A nanobody facing this site on a Nudix hydrolase domain-containing protein from Agaricales has a mixed surface to satisfy. Aromatic rings and nonpolar stretches of helix lie among charged side chains and exposed backbone groups, so the binder must cover the greasy parts without leaving polar atoms buried and unpaired. All structures and binding outcomes described here were computed by prediction, and none was measured.

Target sequence: MVIFQPSTHKVVVIYDTRDKYWFFPRGRKDMGESLETTAIREAYEESGYQAEFLPLYIPTQAPAPPSERSRYDLPNTEPFYVTMSSWSPRRGNRRMGGEYLTSWWIGQIPENAVHTKNTGMPDEQTYTSHLCTYEQAMGLVFGSERDVLRYAWAVYVHTLETQERQRRAQARQSQTPADNTEPKAARRATT

Starting nanobody: DVQLVESGGGSVQAGGSLRLSCAASGRTSDIAQPAWFRQAPGKEREFVVAINWALGITSYADSVKGRFTISVDNAKDTVYLQMNSLKPEDTAVYYCAAFKIDEDSDELELYWGLGTQVTVSS

A model of the two together, with the target as the first chain:
């Protein structure tokens, strides 16, 4: 999960003080757990932040017809990106590498979000969480996660711009009396 | 706390090469990860490359991959950026960056050099 704080436009990045590397919250789903539930649970366990999904204004290949793209005012909480990560045998290690297929969501935390320490497993107590600018995070994360971040930022910015546009349109519509009489009765009377 | 000084910038023709250096001084043992960024005229500053020496891994922006190489001389606390096959779009001020975590507050600090100009003429 890539977690933004909309009040600051910062992103949550995790540092492993033991292994000296930066990453976004991710993990394996438990048996019988949905990927969405896993994303939220792993985000809390690894970052100490209770995040929620950010509804996104992006086109999706989900069942809705693409020709209805004028309906961009309908947000979704689908994964925004999928990566395949692989690892090679480490120095002195003769075992073959492996691969993970990772689905990515965008999350959000409020301005007054509370960071909770020691939310992970005992061997995860070396993690620290940091609110970073986009520029900072781009210099910290590596490989496919940097590509994930770049795309997440583009989607996040677009989503916030679309939210503001939707708010302005709805505010104007709610200020127009819904029960105002229109001269439609005259039109119907001629029929 | 940490001071970064870039050098090696200049003018070069397209297809040429330059080597940038970033000398670090002060409390350099606390630096988490060195990186290079660049800012072209009228554009926002963008990521170029970072290196994590503990893991022995590097990460390059797609626009420079295969042309630029980062390296470190630990004895001199110096980071290098070898830039080959330079293009006019590589024209920018290049900044060295260092990330440091304050041990008392656990806050991430980002230190910037002053920058060095690279100009690539066609």
């Amino acid at each position: 999960m890539v977690i933004f704080q909309p009040s600051t436009h910062k992103v949550v990045v995790i540092y492993d003080t033991r292994d000296k590397y930066w990453f976004f919250p991710r993990g394996r789903k438990d048996m019988g757990e949905s990927l969405e539930t896993t994303a939220i649970r792993e985000a809390y366990e690894e970052s100490g932040y209770q995040a929620e999904f950010l509804p996104l204004y992006i086109p999706t290949q989900a069942p809705a017809p693409p020709s209805e793209r004028s309906r961009y005012d309908l947000p979704n909480t689908e994964p925004f990106y999928v990566t395949m990560s692989s690892w090679s045998p480490r120095r002195g290690n003769r075992r073959m590498g492996g691969e993970y297929l990772t689905s990515w969501w965008i999350g959000q935390i409020p301005e007054n979000a509370v960071h909770t320490k020691n939310t992970g497993m005992p061997d995860e107590q070396t993690y620290t969480s940091h609110l970073c600018t986009y520029e900072q995070a781009m210099g910290l994360v590596f490989g496919s996660e940097r590509d994930v971040l770049r795309y997440a930022w583009a989607v996040y910015v677009h989503t916030l711009e679309t939210q503001e546009r939707q708010r302005r349109a709805q505010a104007r519509q709610s200020q127009t009396p819904a029960d105002n009489t229109e001269p439609k009765a005259a039109r119907r009377a001629t029929t | 706390d940490v001071q970064l000084v870039e050098s090696g910038g200049g003018s070069v023709q397209a297809g040429g090469s330059l080597r940038l250096s970033c000398a670090a001084s002060g409390r350099t043992s606390d630096i988490a990860q060195p990186a290079w960024f660049r800012q072209a005229p009228g554009k926002e500053r963008e990521f170029v490359v970072a290196i994590n020496w503990a893991l022995g891994i590097t990460s390059y922006a797609d626009s420079v991959k295969g042309r630029f190489t980062i390296s470190v001389d630990n004895a001199k606390d110096t980071v290098y950026l070898q830039m080959n096959s330079l293009k006019p779009e590589d024209t920018a001020v290049y900044y060295c960056a260092a990330f440091k975590i304050d041990e008392d507050s656990d806050e991430l600090e980002l230190y910037w050099g002053l920058g060095t100009q690279v100009t690539v003429s066609s």

Residues are numbered sequentially along each chain, not by an antibody scheme. In the starting model, the binder's Q33 (CDR1) and A50, N52, I57 and S59 (CDR2) surrounded F142 on a target loop. Framework residues F37, R45, F47 and W112, with F99 and L110 of CDR3, met the target helix bearing E135 to L140. CDR2 also reached target K20 and Y21, while CDR3 reached the target's strand residues Y15, W22 and H130. The starting design served as the first running best.

## Variant 1: S59→R

Once S59→R was made, the binder was predicted to grip the target far more loosely than the running best. The CDR2 serine had rested against target F142 and hydrogen-bonded to target R146. With arginine, no reliable binding pose emerged. A long, positive side chain may have been both crowded there and repelled by R146.

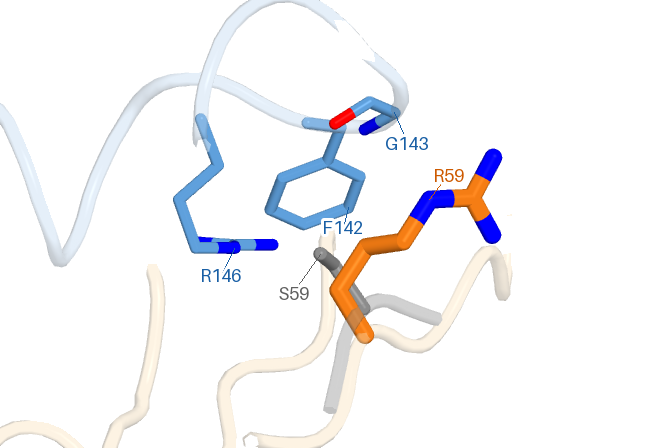
S59→R beside target F142, G143 and R146, with the old side chain in gray, the new one in orange and target residues in blue. Here and below, any dashes link polar atoms that lie close in one sampled model; the text follows the consensus of the predictions, so the two can differ.

## Variant 2: F99→Y

What F99→Y did was sharply reduce predicted binding. Like phenylalanine, tyrosine at this CDR3 position lay against target Q136, G139 and L140, and it added a hydrogen bond to the Q136 backbone. Elsewhere, binder A50 lost contact with target F142. Accommodating the hydroxyl may have shifted the binder at a cost the new bond could not repay.

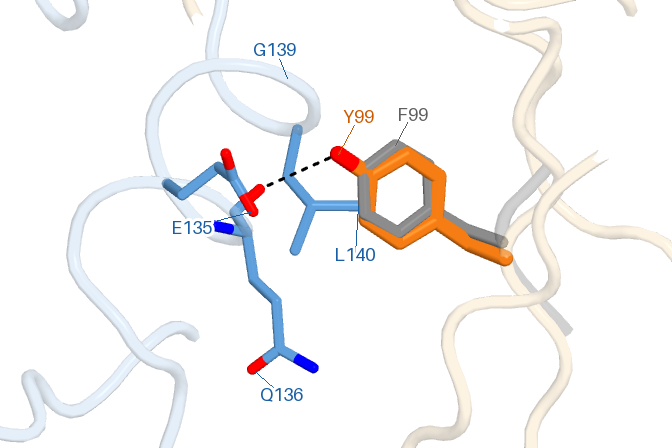
F99→Y with target E135, Q136, G139 and L140.

## Variant 3: N52→L

N52→L was predicted to be a large setback. The CDR2 asparagine had linked two parts of the target, hydrogen-bonding to the K20 backbone while touching F142. A leucine side chain cannot form that bond, which may explain why this variant could not be placed on the target with confidence.

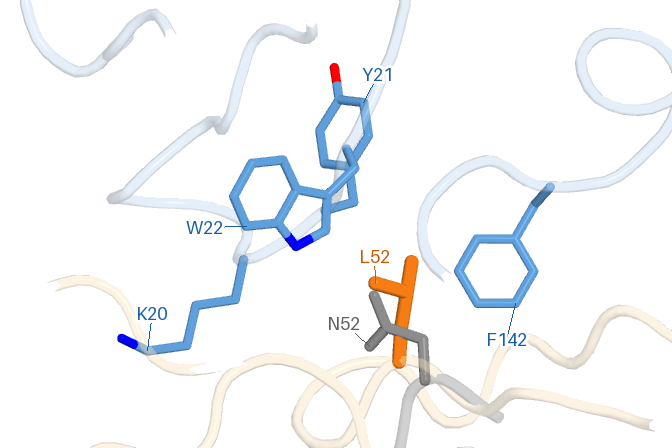
N52→L with target K20, Y21, W22 and F142.

## Variant 4: L55→R

When L55→R was assessed, the modelled binder outperformed the running best. Leucine at this CDR2 position had simply leaned on target Y21. Arginine kept that contact and added a hydrogen bond to the backbone of target D19, plausibly because its long stem could lie along the ring while its tip donated the bond. The change was carried forward.

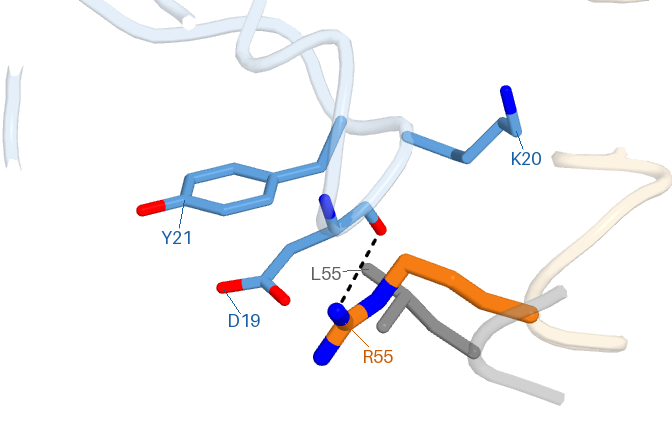
L55→R with target D19, K20 and Y21.

## Variant 5: R55→S + F99→L

With R55→S + F99→L in place, the expected grip was far looser than that of the running best. R55 had engaged target D19 and Y21, and F99 had covered target Q136, G139 and L140. The variant had no dependable pose. Shortening both side chains may have weakened two separate patches, but their shares could not be distinguished here.

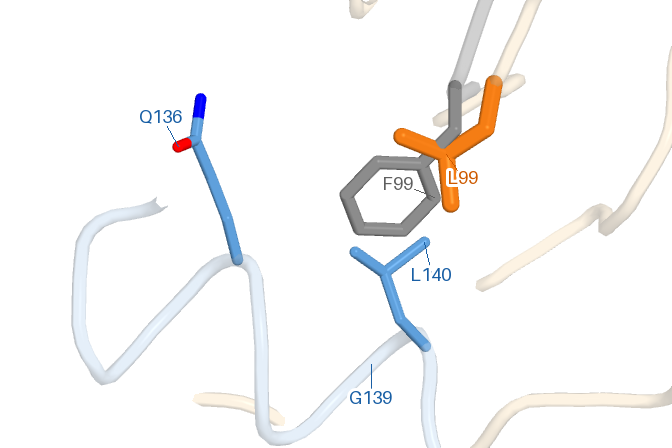
F99→L with target Q136, G139 and L140.

## Variant 6: I57→S + L110→V

The effect of I57→S + L110→V was to boost predicted binding. Both smaller residues kept their predecessors' partners: S57 in CDR2 touched target F142, and V110 in CDR3 touched target Q136. These contacts did not explain the gain, and neither change was tested alone. Both joined R55 in the running best.

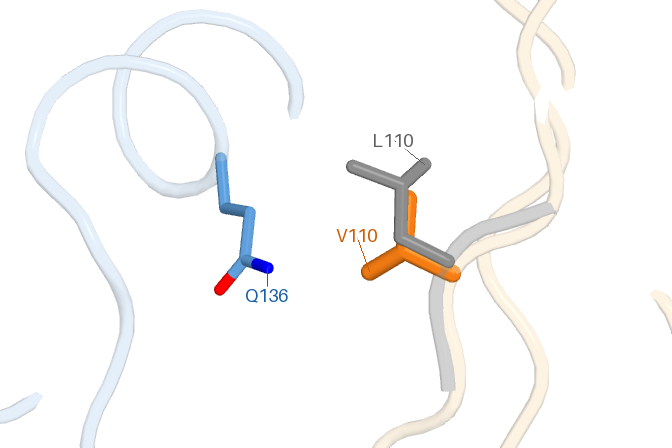
L110→V with target Q136.

## Variant 7: A32→V

A32→V was likely a wash for predicted binding. Alanine at this CDR1 position only grazed target Y15, and valine grazed both Y15 and W22. The added methyl groups probably buried too little surface to matter, and the change was not kept.

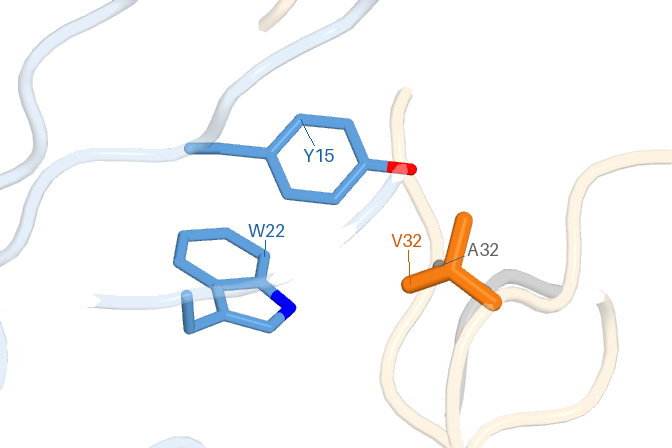
A32→V with target Y15 and W22.

## Variant 8: A32→V + I101→L

On assessment of A32→V + I101→L, the modelled binder performed like the running best. V32 again brushed target Y15 and W22. In CDR3, I101 had lain against both rings, whereas leucine retained only Y15, suggesting that this particular contact with W22 was dispensable. Neither change was retained.

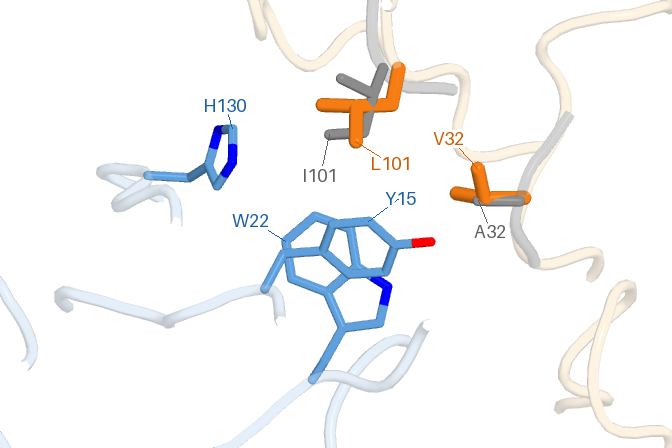
A32→V + I101→L with target Y15, W22 and H130.

## Variant 9: S57→R + S59→N

Once S57→R + S59→N was introduced, the binder was predicted to hold the target more loosely than the running best. Both CDR2 positions still touched target F142. N59 kept the hydrogen bond to target R146 and also pressed against it, but bonded to the target backbone at V141, whereas serine had done so at G143. Binder Q33 gained packing against target L140, while binder A50 lost F142. The larger side chains may have disturbed the fit around that ring, though neither could be blamed individually.

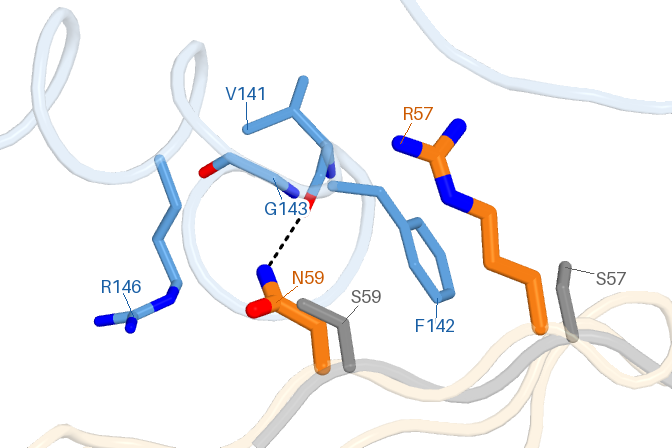
S57→R + S59→N with target V141, F142, G143 and R146.

## Variant 10: N52→P

What N52→P did was greatly reduce computed binding. Asparagine's hold on target F142 and the K20 backbone disappeared, and proline found no stable partner. Binder Q33 and A50 also lost F142, and binder A54 lost K20. A new salt bridge from binder R55 to target D19 did not compensate. Proline donates no hydrogen bond and restricts the backbone, so it may have reshaped CDR2.

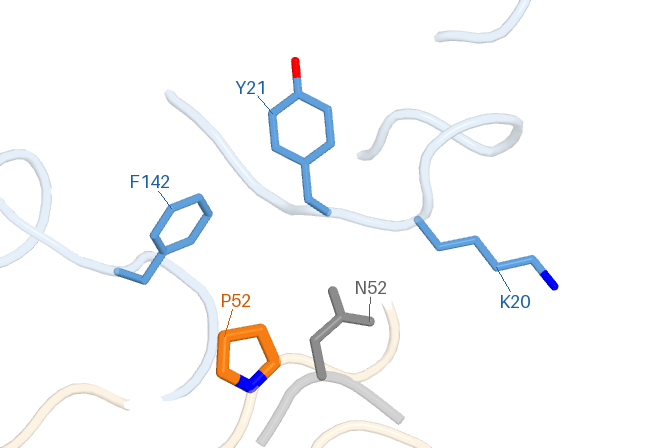
N52→P with target K20, Y21 and F142.

## Variant 11: D104→T

D104→T was predicted to be a wash. Neither residue made lasting contact with the target from this CDR3 position, so removing the negative charge presumably had little bearing on the interface. D104 was kept.

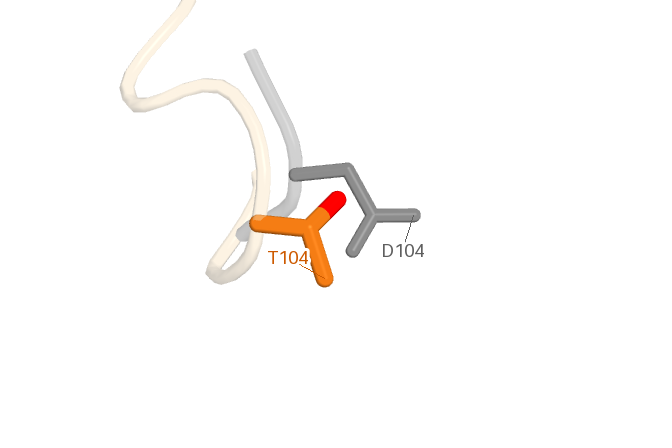
D104→T, with no target residue near enough to be drawn.

## Variant 12: W53→L

When W53→L was assessed, predicted binding roughly matched the running best. Although its CDR2 neighbors touched the target, position 53 made no persistent contact as either tryptophan or leucine. The large ring appeared to contribute little to the interface, and the running best stood.

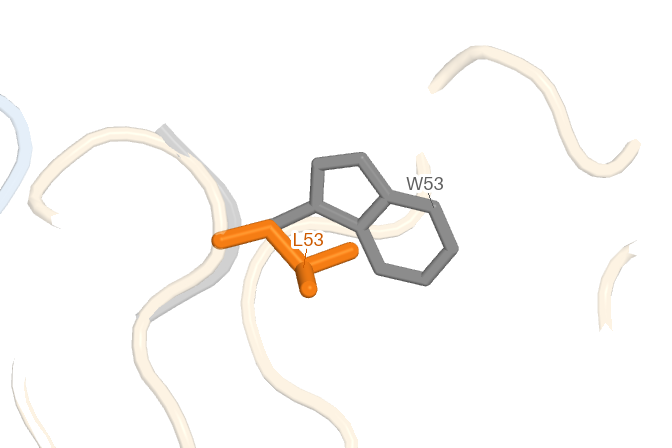
W53→L, with no target residue close enough to show.

## Variant 13: D106→I + L108→I

With D106→I + L108→I made, the binder was expected to grip about as tightly as the running best. In CDR3, position 106 moved from target T128 to L131, adding a bond between backbones. Position 108 kept target H130, traded W22 for C132, and hydrogen-bonded through its backbone to Q136.

The rest of the loop adjusted: E103 met target T17, the S105 backbone bonded to target H130, E107 formed a salt bridge with target K10, and I101 lost target W22. The loop seemed able to adopt different arrangements of similar value, and the changes were not kept.

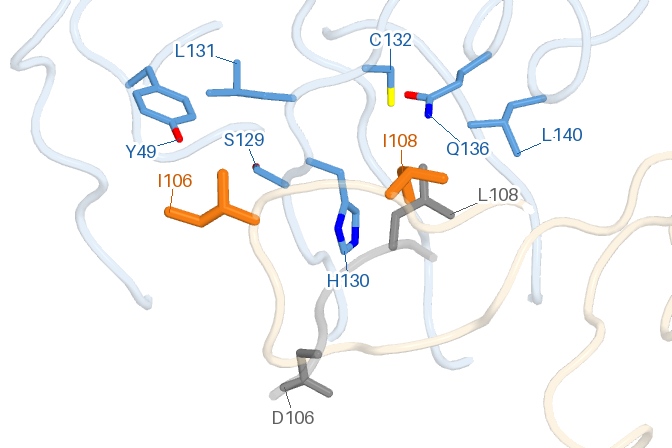
D106→I + L108→I with target residues including H130, L131, C132 and Q136.

## Variant 14: F99→L

The effect of F99→L alone was to reduce predicted binding. Phenylalanine had spanned target Q136, G139 and L140, but leucine reached only L140. Binder F37 also lost target G139, although binder I101 gained target H130. Glycine leaves a flat patch on a helix, which a ring probably covered better than a branched side chain. The milder loss than in variant 5 suggested that R55→S had also contributed there, though the backgrounds differed.

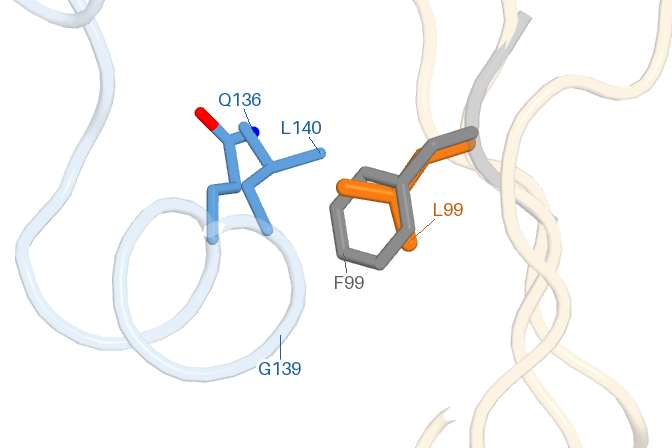
F99→L beside target Q136, G139 and L140.

## Variant 15: D106→L

D106→L was likely neutral, according to the prediction. Leucine rested on target T128 just as aspartate had, suggesting that this CDR3 contact neither needed a charge nor profited from a greasier side chain. The change was set aside.

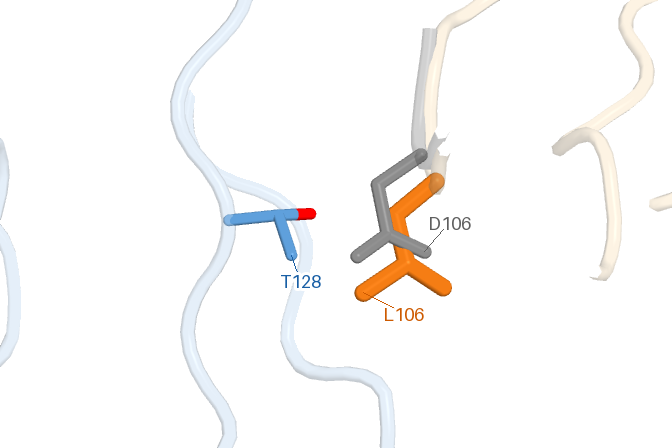
D106→L with target T128.

## Variant 16: I51→M

On assessment of I51→M, the modelled binder was on a par with the running best. Both side chains at this CDR2 position only skimmed target F142. Methionine's flexibility brought no closer engagement, and isoleucine stayed.

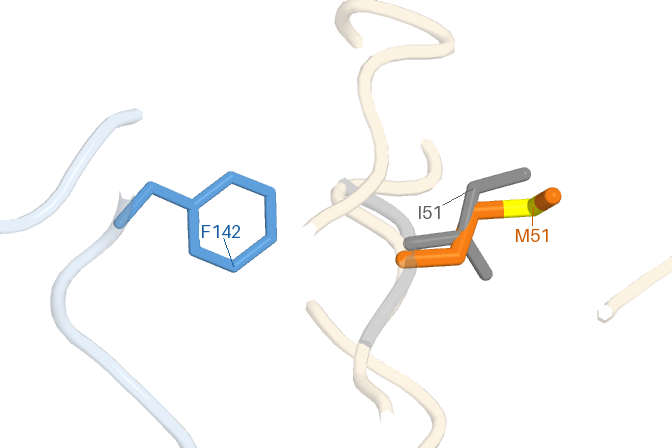
I51→M with target F142.

## Variant 17: N52→L

Once N52→L was made, now alongside R55, S57 and V110, the predicted grip was looser than that of the running best. Leucine lay against target Y21 and F142, and binder Q33 gained packing against target L140, but the hydrogen bond to the target's K20 backbone was gone. Extra nonpolar contact apparently could not replace it. The loss was smaller than in variant 3, perhaps because the retained changes helped hold the pose.

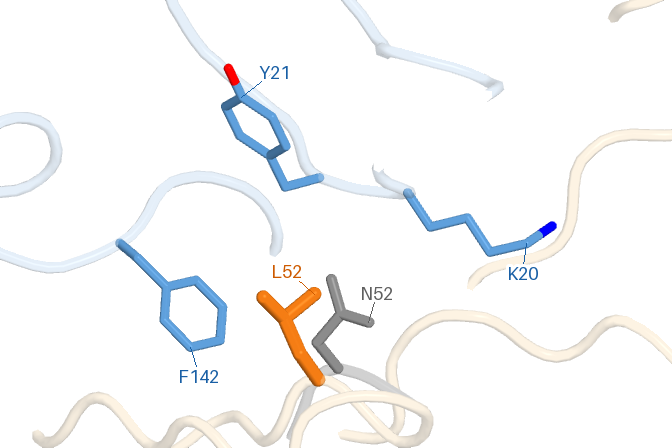
N52→L beside target K20, Y21 and F142.

## Variant 18: D106→N

What D106→N did was leave predicted binding essentially as it was. The neutral amide, close to aspartate in shape, preserved the contact with target T128, again suggesting that charge mattered little here. It was not carried forward.

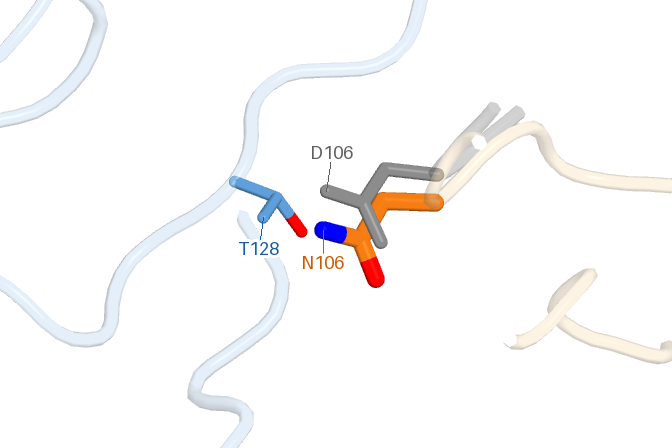
D106→N with target T128.

## The resulting design and the site's preferences

The overall best was variant 6, carrying L55→R + I57→S + L110→V. It was predicted to bind far better than the starting design, with a confidently modelled interface.

Final sequence: DVQLVESGGGSVQAGGSLRLSCAASGRTSDIAQPAWFRQAPGKEREFVVAINWARGSTSYADSVKGRFTISVDNAKDTVYLQMNSLKPEDTAVYYCAAFKIDEDSDELEVYWGLGTQVTVSS

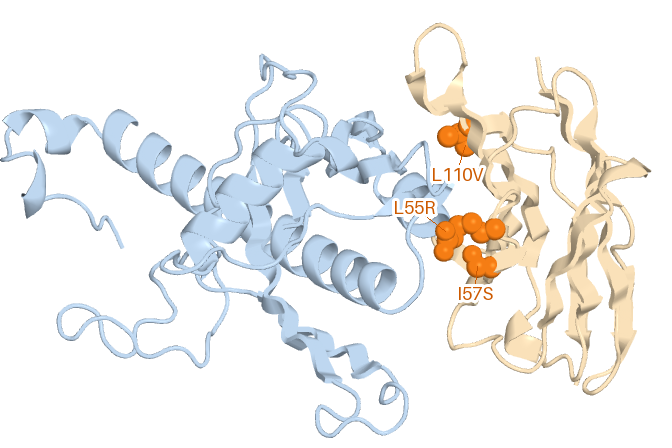
The whole final complex, with the target in pale blue, the binder in pale orange and side chains that differ from the start as orange spheres.

The predictions favored a binder that surrounded target F142 with modest side chains while hydrogen-bonding to exposed target backbone. In CDR2, this meant asparagine at 52 for the target's K20 backbone, serine at 59 for target G143 and R146, and arginine at 55 to reach the target's D19 backbone. Against the target helix, they favored the plain aromatic ring of binder F99. The smaller S57 and V110 were favored as a pair, with their separate contributions unknown. Binder Q33, A50 and the framework contacts, including the salt bridge from R45 to target E135, also formed part of the interface but were never varied.

The predictions argued against leucine or proline at binder position 52, tyrosine or leucine at 99, arginine at 59, and enlarging 57 and 59 together. Changes tried at 32, 51, 53, 101, 104, 106 and 108 made little difference. New contacts did not reliably help, and the favored design kept the fit around target F142 and G139 intact while extending a hydrogen-bond donor toward target D19.